Tuning a nanobody against PTS galactitol transporter subunit IIB

Target, PTS galactitol transporter subunit IIB from Lactobacillus: MKKKLLYVCCGTGIATSTILNKKVTDIVSDLKIPFEIVQCTVADIPAKVASRRPDLIVSSTMISADIGDVPVVLGQSLLTGIGKEKTVAKIKEILEG

Starting nanobody, numbered sequentially along the chain: QVQLQESGGGLVQPGGSLRLSCAASGFTFSEDNMYWVRQAPEKGLEWVSVINPDGDKMYYADSVKGRFTVSRDNAKNTLYLQMNSLKPEDAAQYYCAKIEDLRRGRESLVRGQGTQVTVSS

Computed backbone of the complex, before any changes:
């Protein structure tokens, strides 16, 4: 089975990015599939997508650059807890689909 | 078509208060999480607050916690932000927003045109 590639992006401090990465890692680990998560800045996203196209981007901020049809989930709910269940379901749906 | 219109901004002295409103239409307001975001000149968009559909769970950015209160009136399709103890660093264009699900798992933030908050002595 091919390894899933995820990018996790924050536009704010290192602590927020680390927290988001941990929450996404926990969610994806429940799927019991091979995966890799790469932490990115929003500024790096166009170049990283051009180099290695991910299966999913989870971002705490908007990505305004053109990245084609790569799925993007706004992950603020994972930090706040408000709407978390819908976000978790969407992440799993994208990765299993 | 989602429509969001913010109002209530203005000029206020440090320590002052403002109440922002957002009139919403074109979607089922009572079923969505609603957000306040802001943008200062030459800065990125900053998440300020979120409130769940029922209006009983709220989250605030650390920079505004204890000073700002988000609320909603689902009967009037209106979102509010009460801003107290305003500081110069709160000066920004304030937007009411929702997350819209695009096709193939792409999410985007839909926002209004915003209302300006200026804090100066």
């Amino acid at each position: 089975m091919k390894k899933k590639l995820l990018y996790v992006c924050c536009g704010t401090g290192i602590a927020t990015s680390t927290i988001l990465n941990k929450k996404v890692t926990d969610i994806v680990s429940d799927l019991k599939i091979p995966f890799e998560i790469v932490q990115c800045t929003v500024a790096d996203i166009p170049a990283k997508v051009a180099s290695r196209r991910p299966d999913l981007i989870v971002s705490s901020t908007m990505i305004s650059a053109d990245i084609g049809d790569v799925p993007v989930v706004l992950g603020q709910s994972l930090l706040t807890g408000i709407g978390k269940e819908k976000t978790v379901a969407k992440i799993k749906e994208i990765l299993e689909g | 078509q989602v429509q969001l219109q913010e109002s209530g901004g203005g000029l206020v002295q440090p320590g002052g208060s403002l109440r922002l409103s957002c009139a919403a239409s074109g979607f089922t307001f009572s079923e969505d999480n609603m957000y306040w975001v802001r943008q200062a000149p030459e800065k990125g968009l900053e998440w300020v607050s979120v409130i769940n559909p029922d209006g009983d769970k709220m989250y605030y950015a650390d920079s505004v916690k204890g000073r700002f209160t988000v609320s909603r009136d689902n009967a009037k399709n209106t979102l509010y932000l009460q801003m107290n103890s305003l500081k110069p660093e709160d000066a920004a264009q304030y937007y009411c927003a929702k997350i819209e699900d695009l096709r193939r798992g792409r999410e985007s933030l839909v926002r209004g045109q915003g209302t300006q908050v200026t804090v100066s002595s």

All structures here are computed, and each verdict on binding is a prediction from a modeled interface, not a measurement.

1. The binder's Y59 rests on target T80, and its L109 on target M62. What happens with Y59→L and L109→M? Prediction: the mutant ranks far worse than the start, which remains the incumbent, the best design so far. It has no reliable placement on the target, although both replacements are hydrophobic, and either could be responsible.

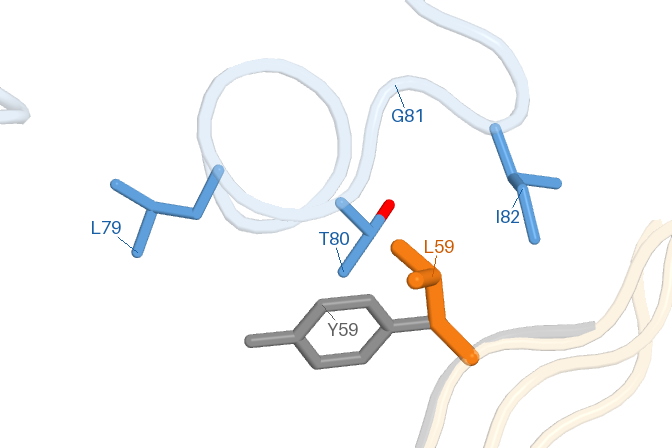
Y59→L laid onto the earlier pose near target T80 and I82, with the old side chain gray, the new one orange and target residues blue. These views use one predicted model apiece and draw its polar contacts as dashes; some don't hold up in repeat predictions, and the text doesn't count them.

2. In the binder's CDR3 loop, D101 forms a salt bridge with target K90. How does D101→R fare? Prediction: it scores far below the incumbent, with no dependable binding geometry. Arginine probably turns the attraction to K90 into repulsion.

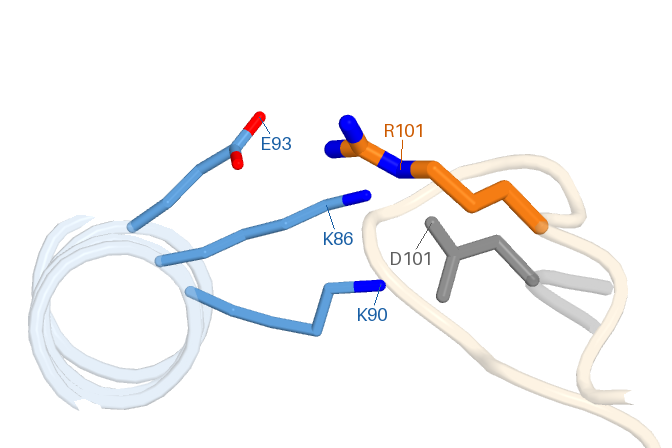
D101→R with target K86, K90 and E93.

3. N33, in CDR1, only grazes target I82 and G83. Does N33→D matter? Prediction: this mutant ranks far better and becomes the incumbent. D33 grazes the same residues, while binder Y35 now lies against target Q76. The effect may be indirect, since the local contacts do not explain it.

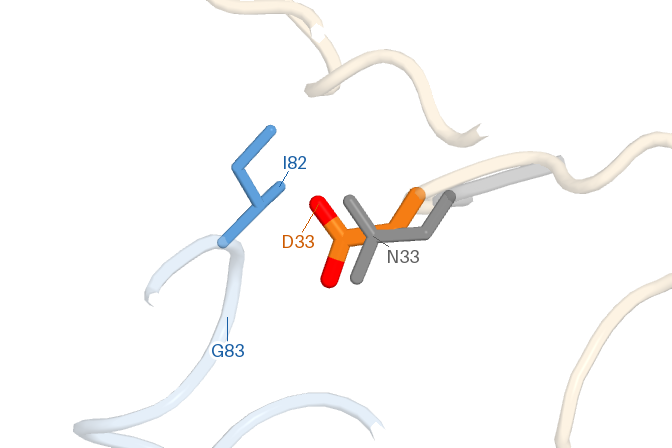
N33→D beside target I82 and G83.

4. Binder S108 brushes target M62 and L74. What does the bulkier S108→F do? Prediction: it ranks about level with the incumbent, so serine stays. The ring settles against M62, but extra hydrophobic contact here seems to add little.

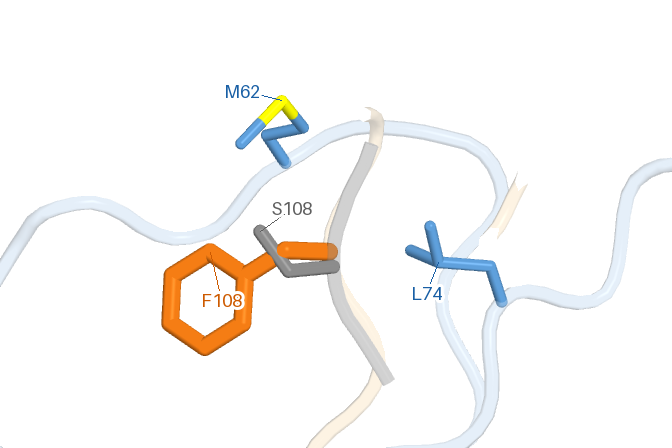
S108→F with target M62 and L74.

5. Binder Y59 leans on target T80, while R106 lies against target I67 and V72 and hydrogen-bonds to the backbone of G68 and V70. What follows from Y59→F with R106→Y? Prediction: the pair ranks worse and is dropped. F59 still meets T80, but Y106 only skims V70 and V72. The lost arginine contacts are the likelier cause, though this pair cannot separate the mutations.

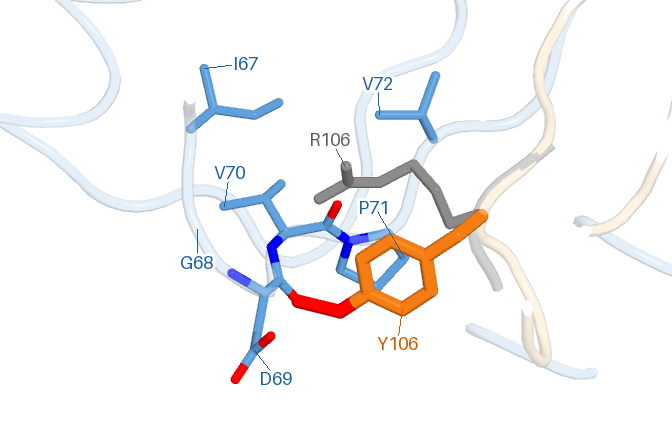
R106→Y along target residues I67 to V72.

6. Binder R104 just reaches target E93, and L109 sits on target M62. Where do R104→D and L109→I leave the design? Prediction: far below the incumbent. D104 lightly meets target D69, and I109 contacts both M62 and L74. However, binder G105 and R106 lose their hydrogen bonds to the backbone of target V72 and V70, respectively, suggesting that one or both mutations shift CDR3.

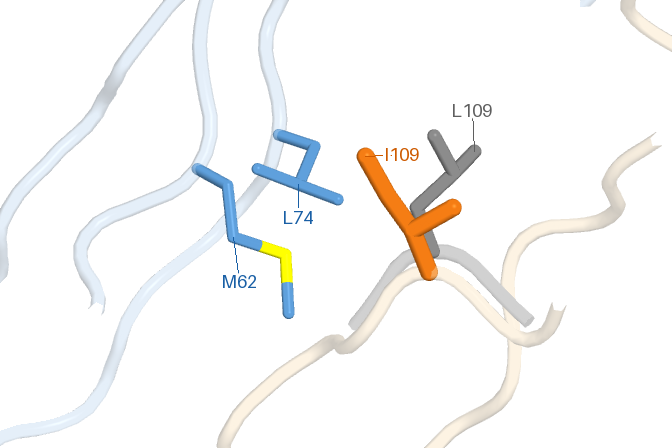
L109→I with target M62 and L74.

7. Binder D33 skims target I82 and G83, and G105 makes a backbone-to-backbone hydrogen bond with target V72. What about D33→K with G105→E? Prediction: the mutant ranks far worse, and its position on the target is uncertain. The charge reversal at 33, the new acid at 105 or both may be responsible.

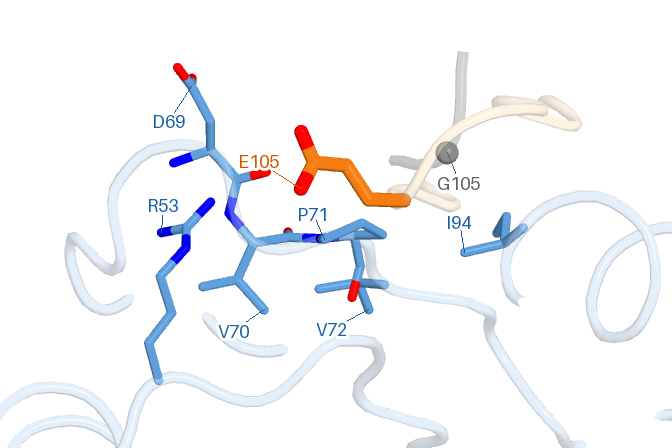
G105→E laid onto the earlier pose near target P71, V72 and I94.

8. Binder R106 contacts target I67 and V72 and bonds to the backbone of G68 and V70. What does R106→Y do alone? Prediction: it scores below the incumbent. Tyrosine keeps only the V72 contact, probably because it cannot match arginine's flexible reach and hydrogen-bond donors. This mutation could by itself account for mutant 5.

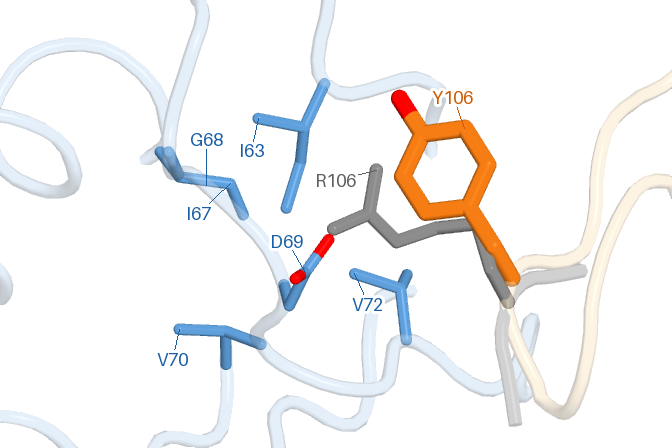
R106→Y with target I67, G68, V70 and V72.

9. Binder E107 pairs its backbone with target V72, lies across V73 and L74, and hydrogen-bonds to the L74 backbone. How does E107→M compare? Prediction: methionine ranks worse. It keeps the pairing and packing and also touches target K90, but the L74 bond disappears, as does binder Y35's contact with target Q76. Even this hydrophobic strand appears to favor a polar partner for its backbone.

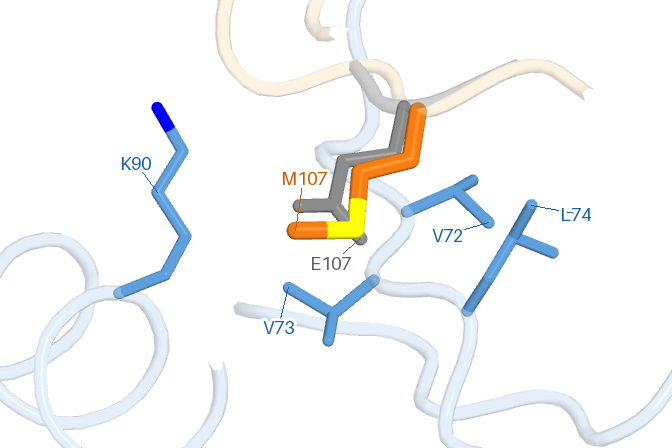
E107→M with target V72, V73, L74 and K90.

10. N52, in CDR2, has only a glancing contact with target I82. What comes of N52→Y? Prediction: the mutant scores far below the incumbent and cannot be placed with confidence. The larger ring may crowd the interface, but there are no contacts to confirm that.

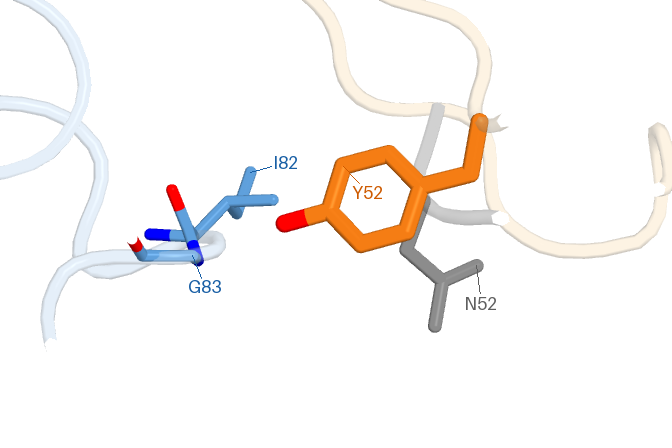
N52→Y near target I82 and G83.

11. Binder D101 has its salt bridge to target K90, and S108 grazes target M62 and L74. How do D101→E and S108→E fare together? Prediction: they rank better, and both pass into the new incumbent. E101 keeps the bridge, while E108 just brushes L74. Longer reach at 101 or added negative charge might help, but the contacts single out neither.

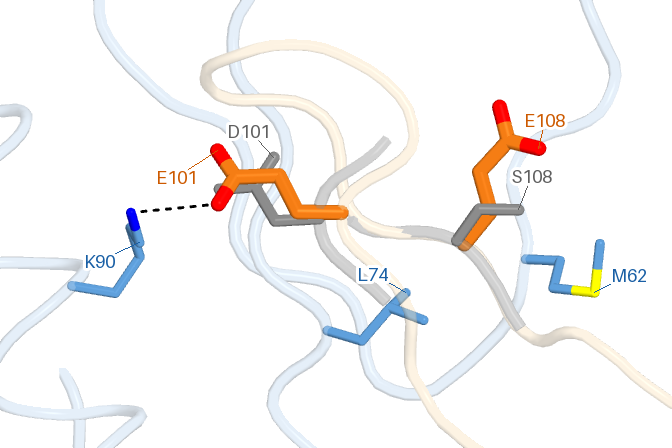
D101→E and S108→E with target M62, L74 and K90.

12. Binder Y59 rests on target T80, and in this incumbent R103 hydrogen-bonds to the backbone of target G68. What is the effect of Y59→N with R103→H? Prediction: the mutant scores below the incumbent. N59 trades packing for a hydrogen bond to the T80 backbone, and H103 makes no lasting contact. Binder W47 gains contact with T80 but loses its hydrogen bonds to target S60 and Q76. The losses seem to outweigh the gains.

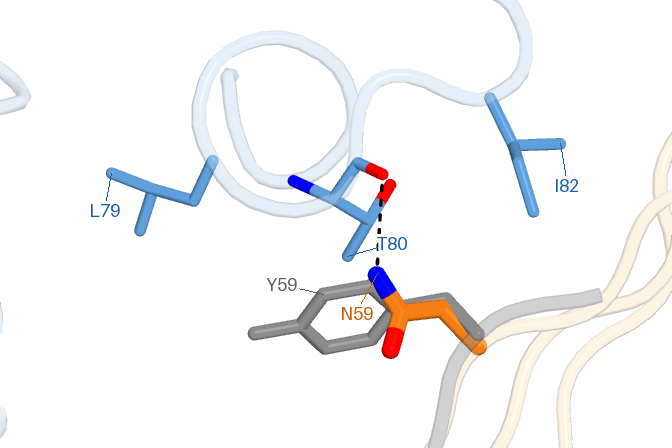
Y59→N with target L79, T80 and I82.

13. Binder K57 lies against target I82, while R103 bonds to the target's G68 backbone. Where does K57→E with R103→P rank? Prediction: far worse, with no trustworthy arrangement of the complex. Proline removes arginine's donors and restricts the loop, and glutamate reverses the charge at 57. Either could explain the result.

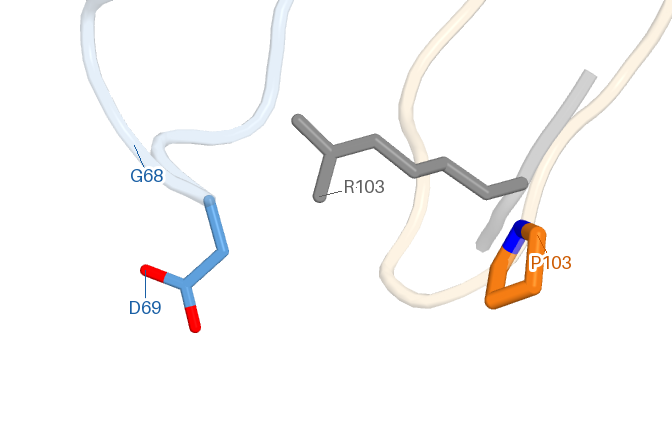
R103→P beside target G68 and D69.

14. Binder I99 sits against target L74, which E108 only skims. What do I99→R and E108→V bring? Prediction: this pair ranks worse. R99 still contacts L74 and adds a hydrogen bond to target T87, and V108 grazes M62 and L74. Binder Y35 loses its contact with target Q76. A charge beside hydrophobic L74 may be costly, as may the more positive loop.

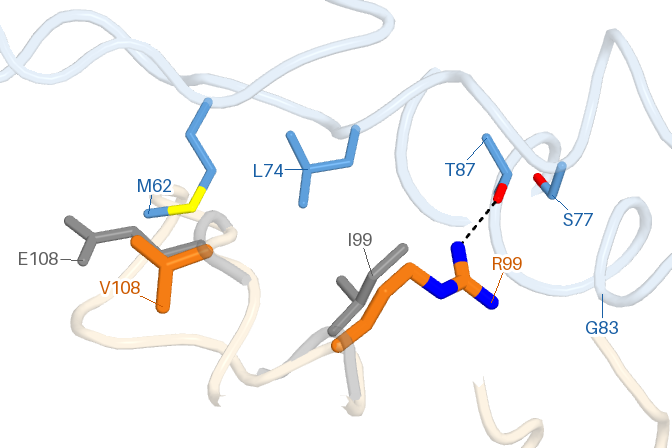
I99→R and E108→V with target M62, L74 and T87.

15. Binder Y59 meets target T80, and E101 pairs with target K90. How does the design respond to Y59→P and E101→N? Prediction: it scores far below the incumbent, and no reliable fit emerges. Proline may distort the binder's backbone, and neutral asparagine cannot form a salt bridge, but their shares are unknown.

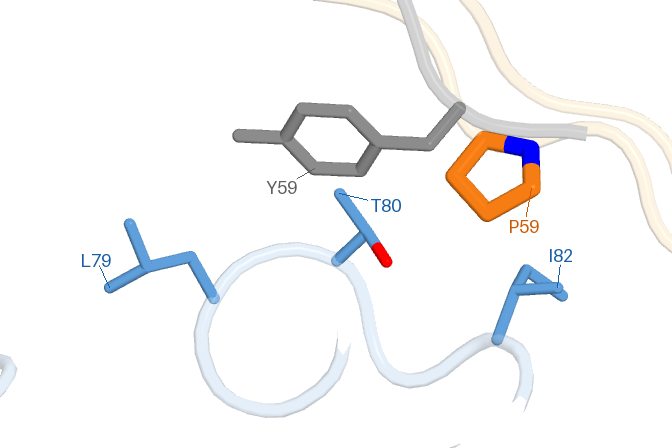
Y59→P with target L79, T80 and I82.

16. Binder D33 brushes target I82 and G83, and G105 bonds through its backbone to target V72. What happens with D33→N and G105→Y? Prediction: the mutant scores above the incumbent and replaces it. N33 keeps the same light contacts. Y105 retains the backbone bond, lies against target P71, E93 and I94, and hydrogen-bonds to E93. Tyrosine plausibly covers surface that glycine leaves open, though it is not tested alone and the pair also undoes the gainful mutation of mutant 3.

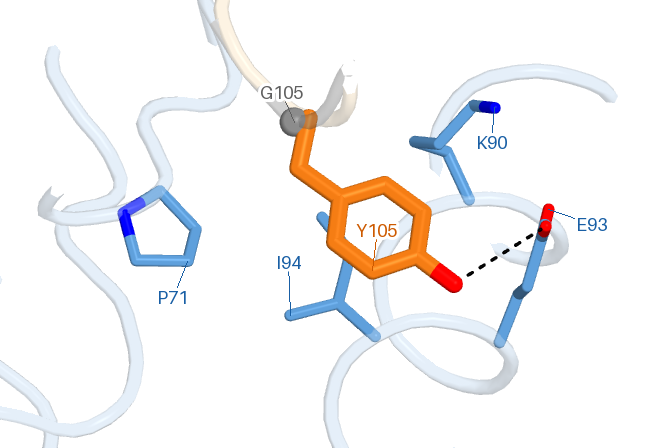
G105→Y with target P71, K90, E93 and I94.

Mutant 16 is the best design overall. It carries D101→E, G105→Y and S108→E, with position 33 back to asparagine, and ranks far better than the start, with a confidently predicted interface.

Final sequence: QVQLQESGGGLVQPGGSLRLSCAASGFTFSEDNMYWVRQAPEKGLEWVSVINPDGDKMYYADSVKGRFTVSRDNAKNTLYLQMNSLKPEDAAQYYCAKIEELRRYREELVRGQGTQVTVSS

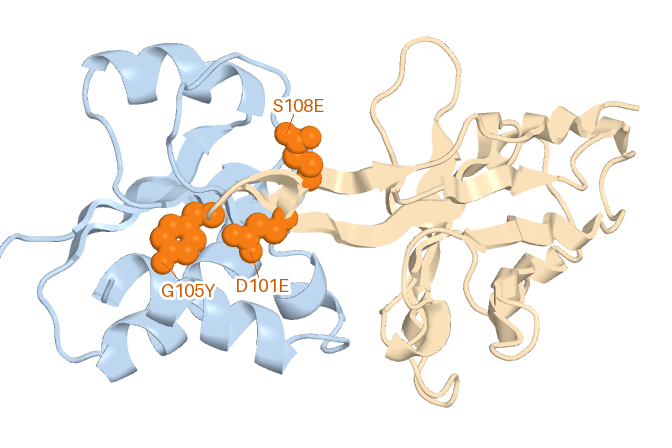
The final complex, with the target pale blue, the binder pale orange and side chains that differ from the start as orange spheres.

The predictions favor a CDR3 that follows the target from I67 to L74 and bonds to its backbone. Binder positions 105 and 107 pair with target V72, arginines at 103 and 106 reach the preceding loop, and glutamate at 107 bonds to L74. The best design also has tyrosine at 105, an acid at 101 facing target K90, and hydrophobic I99 and L109 against target L74 and M62. Outside CDR3, binder W47 bonds to target S60 and Q76, while V50, K57 and aromatic Y59 cover target T80 and I82. Position 108 accepts varied side chains, and aspartate outranks asparagine at 33 when changed alone.

On the evidence of single mutations, the predictions disfavor arginine at 101, tyrosine at 52 or 106, and methionine at 107. Paired mutants suggest, less firmly, avoiding the loss of the ring at 59, the replacement of R103 or L109, and charge reversals at 33, 57 or 104.